Editing a minibinder against an MTTase N-terminal domain

The target is the MTTase N-terminal domain of tRNA-2-methylthio-N(6)-dimethylallyladenosine synthase from Gluconacetobacter diazotrophicus.

Target sequence: RGLHVITWGCQMNVYDSARMTDVLRPLGYHPVDTPDTADMVILNTCHIRDRAAEKVFSELGRLRLVKEARATEGQQTVLAVAGCVAQAEGKEILARAPFVDIVLGPQTYHRLPEMVARAAR

Starting binder, 81 residues: GPRHIIAFDTPEDASFVVSLILPNFLRRLRGEPLEPPEYEVVGRYDERFERWVREYARRLGVDEEEFLEFVREEFRRQGVL

Modelled complex:
């Protein structure tokens, strides 16, 4: 299974992205360089950039198209939004991006295996 | 199945989860039919989480015990309790 992690912001998010990758490895996920071939995509967000929320929604729009394109070929894509923007803007994410399967804030990465199993059903 | 999987482990996460539950609580108070939840929650339900729920209820001006029991009902249905 392919995992694509898009990491925004600071060095802490790079560390957190590596931890999410490690947590998913026992489930058979391996890193891939593009969302186009990924069975799971994680957008790991941070508030340190100006207009971080609008950039998140712009990227989610692109990822929606990838998810839809893969669905036409019978492929499922689990889409997660993680990190500080996910924690702060979770309600807005669900309202504007209902195609997002998983929303998790910082420090909940140990829950990913259960969350992925539920989302993938 | 549910469209969204939400994790909680901090007061900010709890506020988010509680905000997803609140519309159905208000429907119940108004005597309206409840809507099926479009989410599943994962996390640990404990006394810490209950303190956050009560604080949220106080800020909203709703009855703490009624709201907490409604949240507990939802968490039982989710299998978290």
């Amino acid at each position: 299974r392919g995992l694509h992690v898009i990491t925004w912001g600071c060095q802490m998010n790079v560390y957190d992205s590596a931890r999410m990758t490690d947590v998913l490895r026992p489930l058979g996920y391996h890193p891939v360089d593009t969302p186009d071939t990924a069975d799971m995509v994680i957008l790991n967000t941070c508030h340190i950039r100006d207009r971080a929320a609008e950039k998140v929604f712009s990227e989610l729009g692109r990822l929606r198209l990838v998810k839809e394109a893969r669905a036409t070929e019978g492929q499922q894509t689990v889409l997660a939004v993680a990190g500080c923007v996910a924690q702060a803007e979770g309600k807005e994410i669900l309202a504007r991006a209902p195609f997002v399967d998983i929303v998790l804030g910082p420090q909940t990465y140990h829950r990913l295996p259960e969350m992925v199993a539920r989302a993938a059903r | 199945g549910p469209r969204h999987i939400i994790a909680f482990d901090t007061p900010e996460d709890a506020s988010f989860v509680v905000s997803l539950i609140l519309p159905n609580f208000l429907r119940r108070l108004r005597g309206e039919p409840l809507e099926p939840p479009e989410y599943e929650v994962v996390g640990r339900y404990d006394e810490r989480f209950e303190r956050w729920v009560r604080e949220y209820a106080r800020r909203l001006g709703v009855d703490e015990e009624e709201f907490l029991e409604f949240v507990r009902e939802e968490f039982r249905r989710q299998g978290v309790l």

All structures and outcomes here are computed predictions, with no experimental test behind them.

1. The binder takes two loop edits, F8I and R44E. The starting design, which is the first reference, cannot be placed reliably on the target, so its residues have no assignable contacts. The pair is predicted to be tolerated, ranking about level, and is not kept. Placement stays uncertain, and the smaller hydrophobe and reversed charge may be individually neutral or may offset each other.

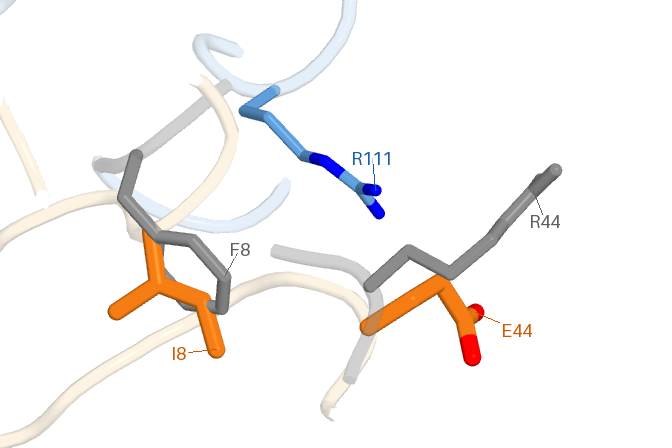
Binder edits R44E and F8I with target R111, showing old side chains in gray, new ones in orange and target residues in blue. The close-ups each come from a single predicted structure, whose polar contacts are dashed; the text counts only contacts that most of the models share.

2. R48E reverses a charge in binder helix 2, and Q78L replaces an amide with a hydrophobe in helix 3. The design probably ranks worse, and the reference stays. No dependable binding mode emerges to explain the apparent loss.

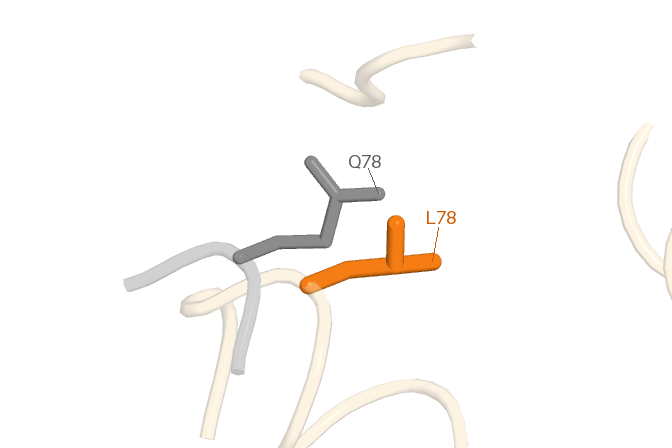
Binder edit Q78L, with no target residue near enough to draw.

3. A7L enlarges a side chain in binder strand 1, while F8N makes the following loop residue small and polar. The predicted effect is negative. The complex remains unresolved; crowding by leucine and loss of aromatic packing are both possible causes.

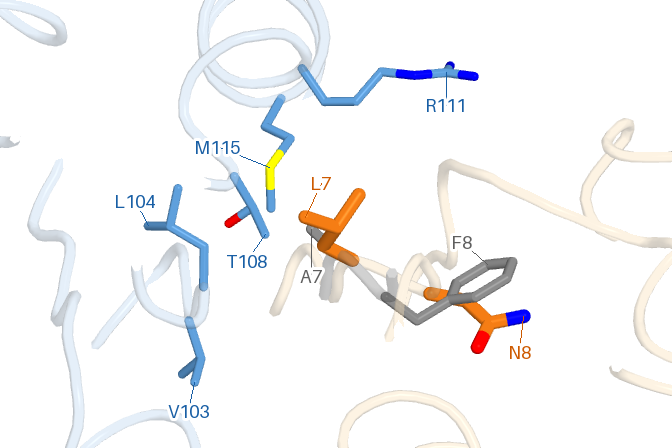
Binder edits A7L and F8N with target V103, L104, T108, R111 and M115.

4. I5M puts a flexible side chain in binder strand 1, and R44S removes a positive loop charge. Together they are predicted to impair binding. No contacts can be trusted, though giving up a β-branched residue, a type that favors strands, may contribute.

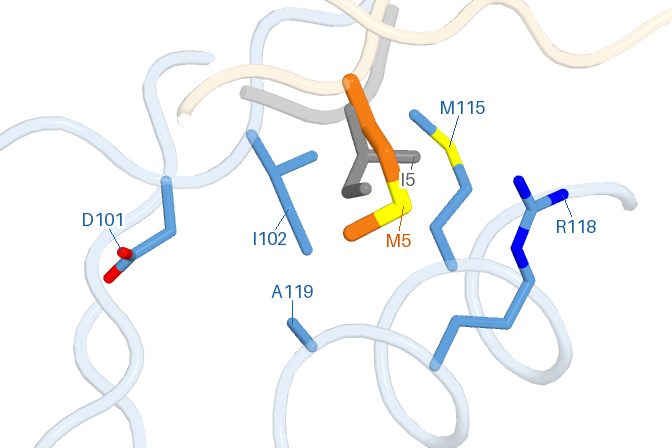
Binder edit I5M with target D101, I102, M115, R118 and A119.

5. F16K exchanges an aromatic ring in binder helix 1 for a positive charge, and V41W adds bulk to strand 2. This design ranks worse than the reference. It has no settled position on the target, so neither change can be tied to a contact.

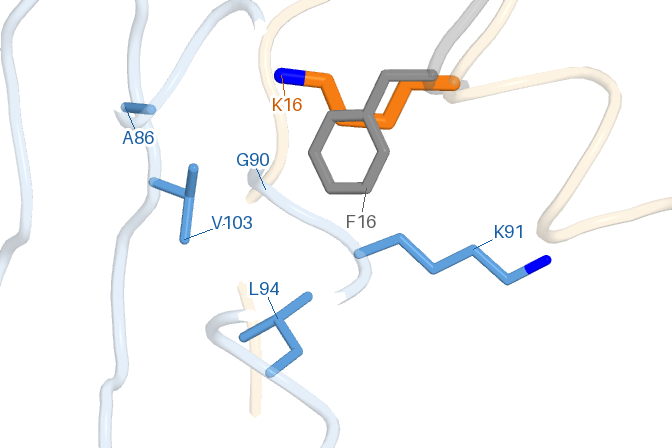
Binder edit F16K with target A86, G90, K91, L94 and V103.

6. The binder receives T10L in a loop, plus E40L and V42Y in strand 2, trading a hydroxyl and an acid for leucines and a valine for a ring. The combination is predicted to be damaging. Docking is still uncertain, suggesting that extra hydrophobic surface is not enough by itself.

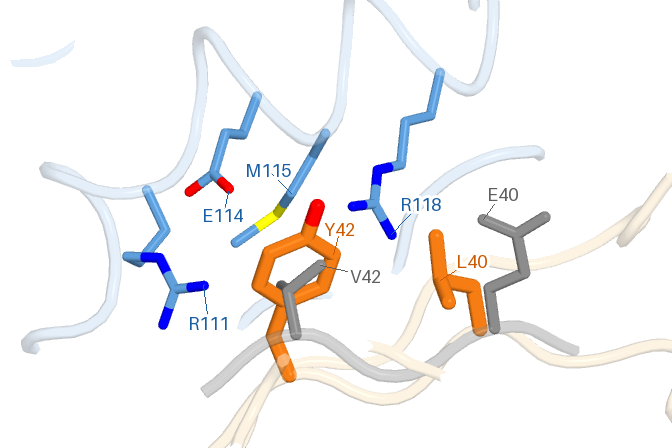
Binder edits V42Y and E40L with target R111, E114, M115 and R118.

7. I6M lengthens a side chain in binder strand 1, and D9N neutralizes a loop acid while preserving its shape. The predicted effect is negative, again without a reliable interface. The cost could lie in weaker strand preference, the missing charge, or both.

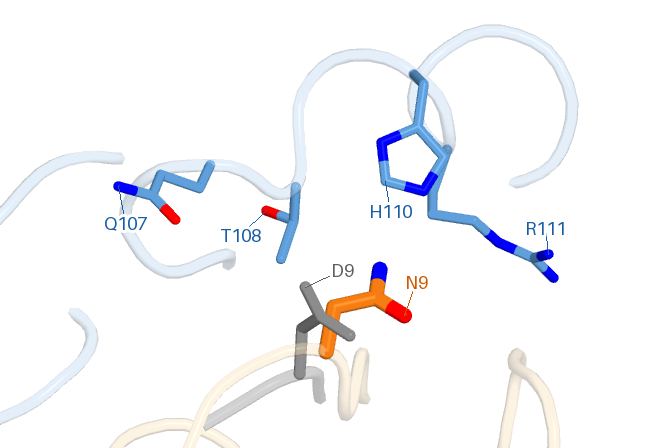
Binder edit D9N with target Q107, T108, H110 and R111.

8. I5L and F16M keep two binder positions hydrophobic, moving a branch point in strand 1 and replacing a ring with a flexible chain in helix 1. The design ranks worse. Its contacts are undetermined, but shape may matter at one or both sites.

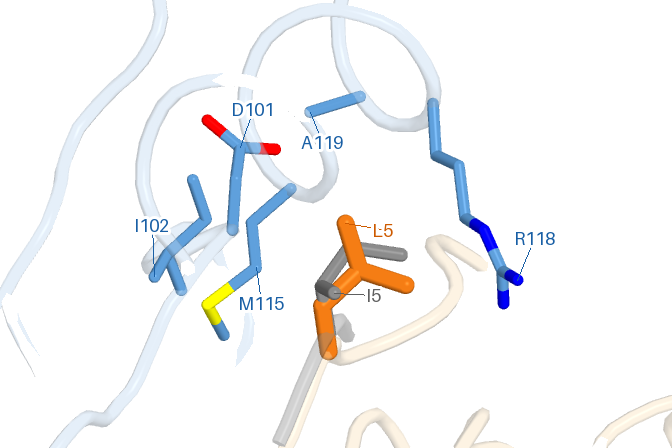
Binder edit I5L with target D101, I102, M115, R118 and A119.

9. I6M returns, now with F16W, which enlarges the aromatic residue in binder helix 1. These edits are predicted to impair binding, and placement remains unclear. Both designs with M6 have lost ground, although each carries a second edit that could be responsible.

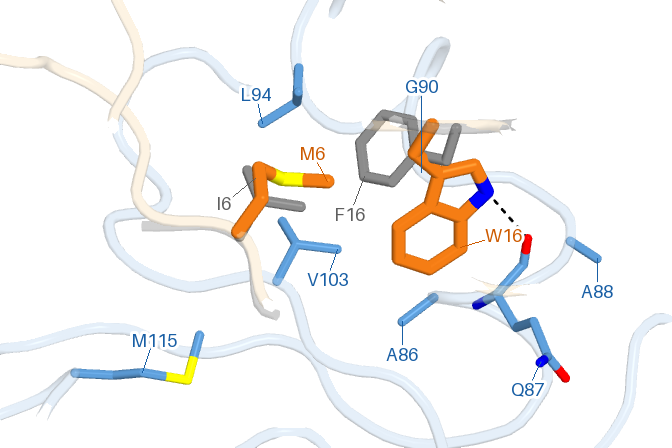
Binder edits F16W and I6M with target Q87, G90, L94, V103 and M115.

10. R3Q and F16N put neutral amides in the binder's opening loop and helix 1. The pair is predicted to be damaging, with no credible contacts to say why. As in design 5, a polar residue at position 16 accompanies a loss.

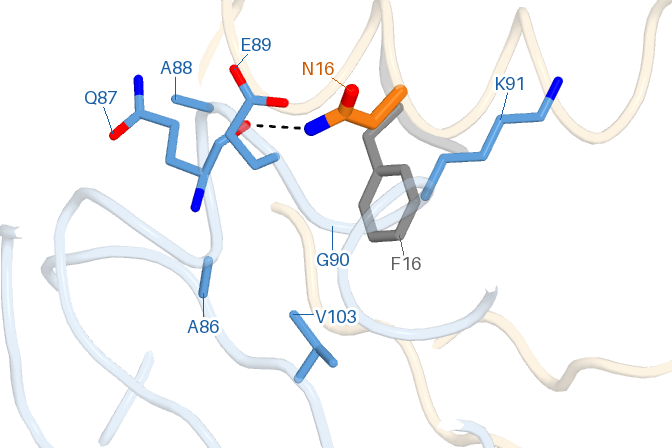
Binder edit F16N with target A86, Q87, G90, K91 and V103.

11. R3E reverses the charge in the binder's opening loop, and H4P introduces proline into strand 1. The result ranks worse, leaving the starting design as the reference. Although no binding mode is established, proline lacks a backbone NH and could disturb strand pairing.

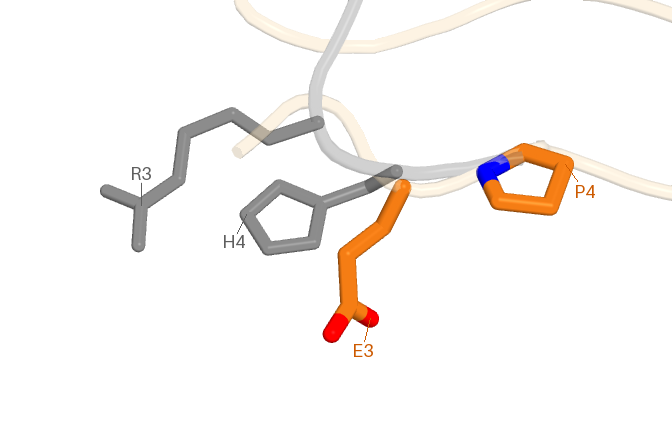
Binder edits H4P and R3E, with the old binder overlaid on the new pose and no target residue near enough to draw.

12. I6V and F16L shrink hydrophobes in binder strand 1 and helix 1, and R44E reverses a loop charge. This design ranks slightly better and becomes the reference. Contacts can now be assigned: binder L16 rests against target G90, K91, L94 and V103. Binder V6 grazes target L94, V103 and M115, and binder E44 just reaches target R111. Leucine plausibly fits the largely nonpolar patch between the target's helix and strand, but its contribution cannot be separated from those of the other edits.

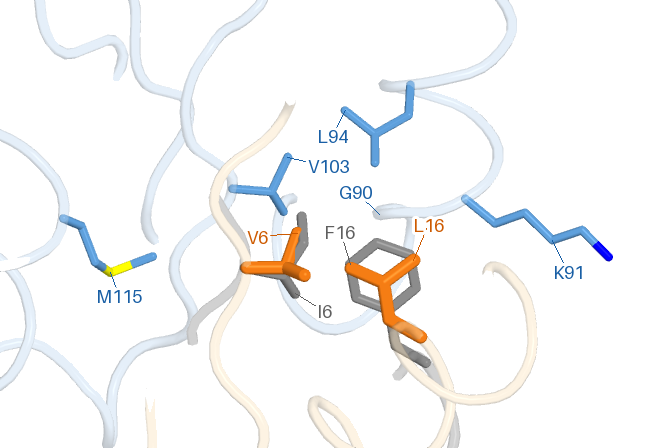
Binder edits F16L and I6V with target G90, K91, L94, V103 and M115.

13. F75M in binder helix 3 and V80I in the terminal loop alter residues with no persistent target contact. The pair is predicted to be advantageous, and both edits join the reference. Neither new residue engages the target consistently, so contacts do not explain the gain. Better packing within the binder is one possibility.

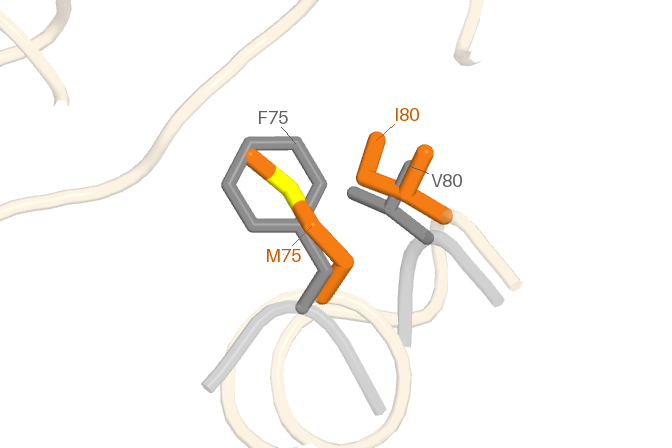
Binder edits F75M and V80I, with no target residue within drawing distance.

14. The binder edits are V6M, D13N and E40T. In the reference, V6 lightly contacts target L94 and M115, D13 in helix 1 brushes target G105 and T108, and E40 in strand 2 forms salt bridges with target R118 and R121. The predicted effect is strongly negative, and the binder loses its defined placement. Threonine cannot replace glutamate's charge pairing with the arginines, a plausible cause, though D13N also removes an acid and M6 has featured in earlier losses.

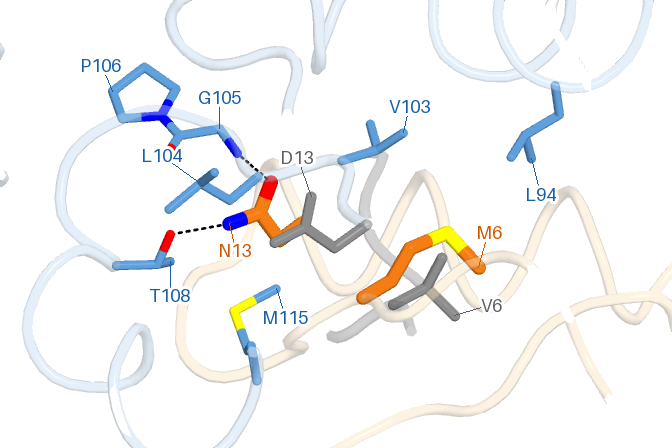
Binder edits D13N and V6M with target L94, V103, G105, T108 and M115.

15. I5M is paired with D13N. Binder I5 makes a backbone-to-backbone hydrogen bond with target D101 and nestles among target I102, M115, R118 and A119, while binder D13 only skims target G105 and T108. The design ranks far worse and no longer docks convincingly. Isoleucine may both hold the strand extended and fill the hydrophobic patch, consistent with designs 4 and 8. However, D13N is common to this large loss and the previous one, so the aspartate may matter more than its light contacts suggest.

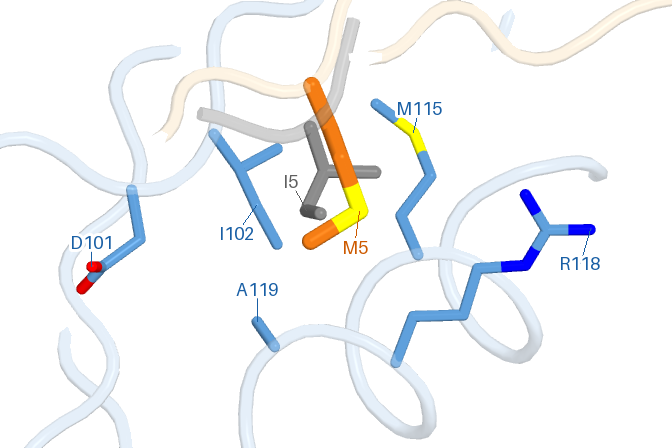
Binder edit I5M with target D101, I102, M115, R118 and A119.

16. H4I changes binder strand 1, and E12Y changes helix 1. The histidine lies against target L94 and P98 and hydrogen bonds to the backbone of target V100; the glutamate leans on target Q87. The edits are predicted to impair binding, and the new contacts are uncertain. Isoleucine's side chain cannot hydrogen bond, while tyrosine replaces a charge with a bulky ring, and either could unsettle the interface.

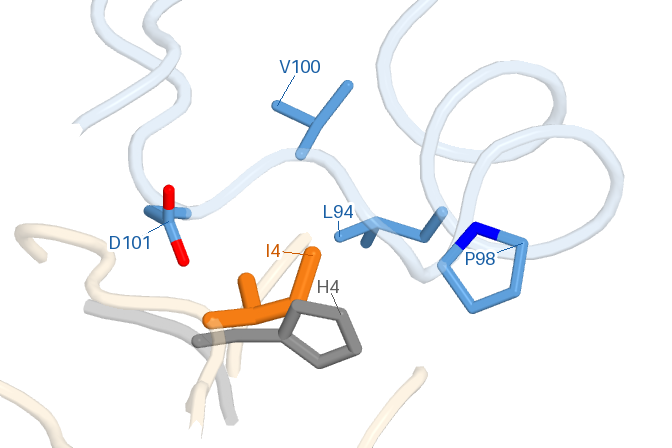
Binder edit H4I with target L94, P98, V100 and D101.

17. L60E adds an acid to binder helix 2, and D63S removes one from the following loop. Neither old residue stays in contact with the target. This pair is predicted to improve binding and is carried into the reference. The new residues also lack lasting target contacts, so any benefit is presumably indirect, perhaps through a more favorable helix end and turn.

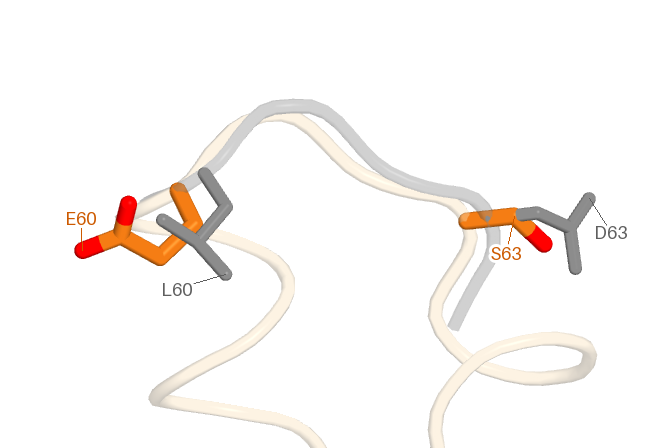
Binder edits L60E and D63S, with no target residue close enough to show.

18. R3Y and E44D alter two binder loops. R3 hydrogen bonds to the backbone of target R118 and A119, while E44 has only glancing contact with target R111. The design ranks worse and is set aside. Binder Y3 merely grazes target D101, and binder L20 loses its packing against target L94. Meanwhile, binder D44 gains a salt bridge to target R111, binder A7 and D9 meet target T108, and binder E12 hydrogen bonds to target Q87. These additions apparently fail to offset the losses, perhaps because arginine is well suited to the backbone carbonyls at the end of a target helix.

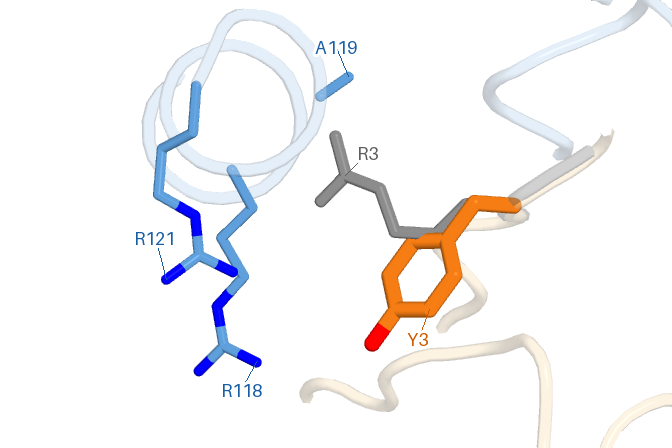
Binder edit R3Y with target R118, A119 and R121.

19. T10S and P37R change binder loops, and L16F restores the original ring in helix 1. In the reference, T10 sits against target Q107, L16 against target G90, K91 and V103, and P37 has no regular target partner. The combination is predicted to be severely damaging and is not kept. Binder S10 only brushes target P106, Q107 and T108, and binder S19 loses its packing with target K91. Yet binder F16 keeps leucine's partners and adds target L94, binder I5 gains a backbone hydrogen bond with target V103, and binder A7 and D9 reach target M115 and H110, respectively. The larger ring may shift the helix unfavorably, but the contacts do not clearly explain so large a loss.

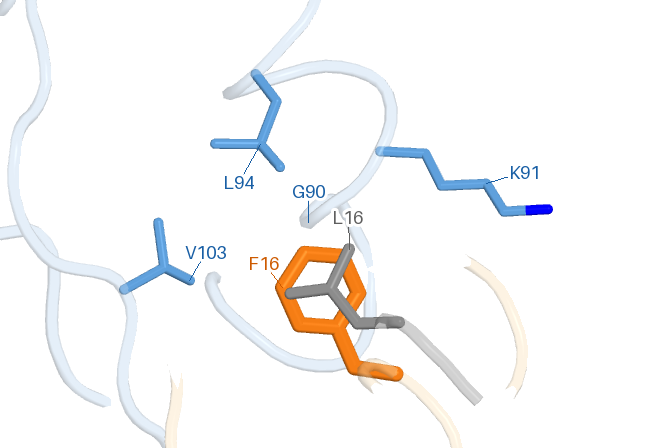
Binder edit L16F with target G90, K91, L94 and V103.

The best overall is design 17, carrying I6V, F16L, R44E, L60E, D63S, F75M and V80I. It ranks far better than the start, and its interface is predicted with moderate confidence.

Final binder: GPRHIVAFDTPEDASLVVSLILPNFLRRLRGEPLEPPEYEVVGEYDERFERWVREYARREGVSEEEFLEFVREEMRRQGIL

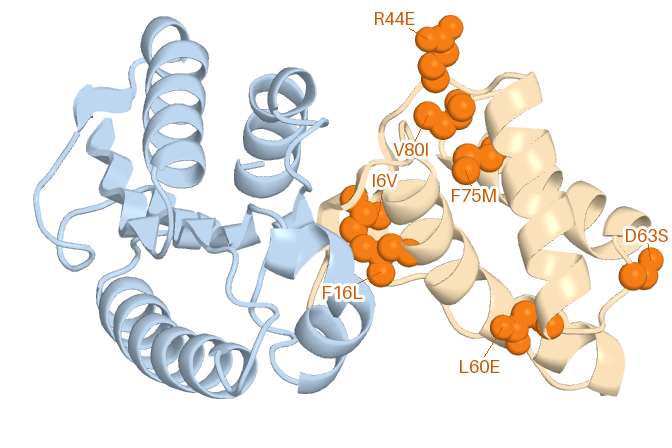
The whole final complex, with the target in pale blue, the binder in pale orange and side chains that differ from the start as orange spheres.

For this target, the predictions favor a binder strand held by both hydrogen bonds and hydrophobic packing. Binder I5 pairs with the backbone of target D101 and sets a β-branched side chain against target I102, M115, R118 and A119. Beside it, side chains able to hydrogen bond are preferred: binder R3 reaches the backbone of target R118 and A119, and binder H4 that of target V100.

On binder helix 1, the models favor medium-sized aliphatic residues, with L16 against target G90, K91 and V103, and L20 against target L94. Polar binder residues T10, E12 and S19 border this patch at target Q107, Q87 and K91, respectively. The target's arginines appear to suit acids: binder D9 pairs with target R111 and binder E40 with target R118, while compact binder V42 lies against target R111, E114, M115 and R118.

Since edits always come in groups, preferences at single positions remain inferences. The predictions disfavor designs that replace binder R3, H4 or I5, neutralize D9, D13 or E40, put methionine at position 6, or place an aromatic or polar residue at position 16. They favor keeping the two pairs outside the interface, F75M with V80I and L60E with D63S, and they do not consistently reward added contacts.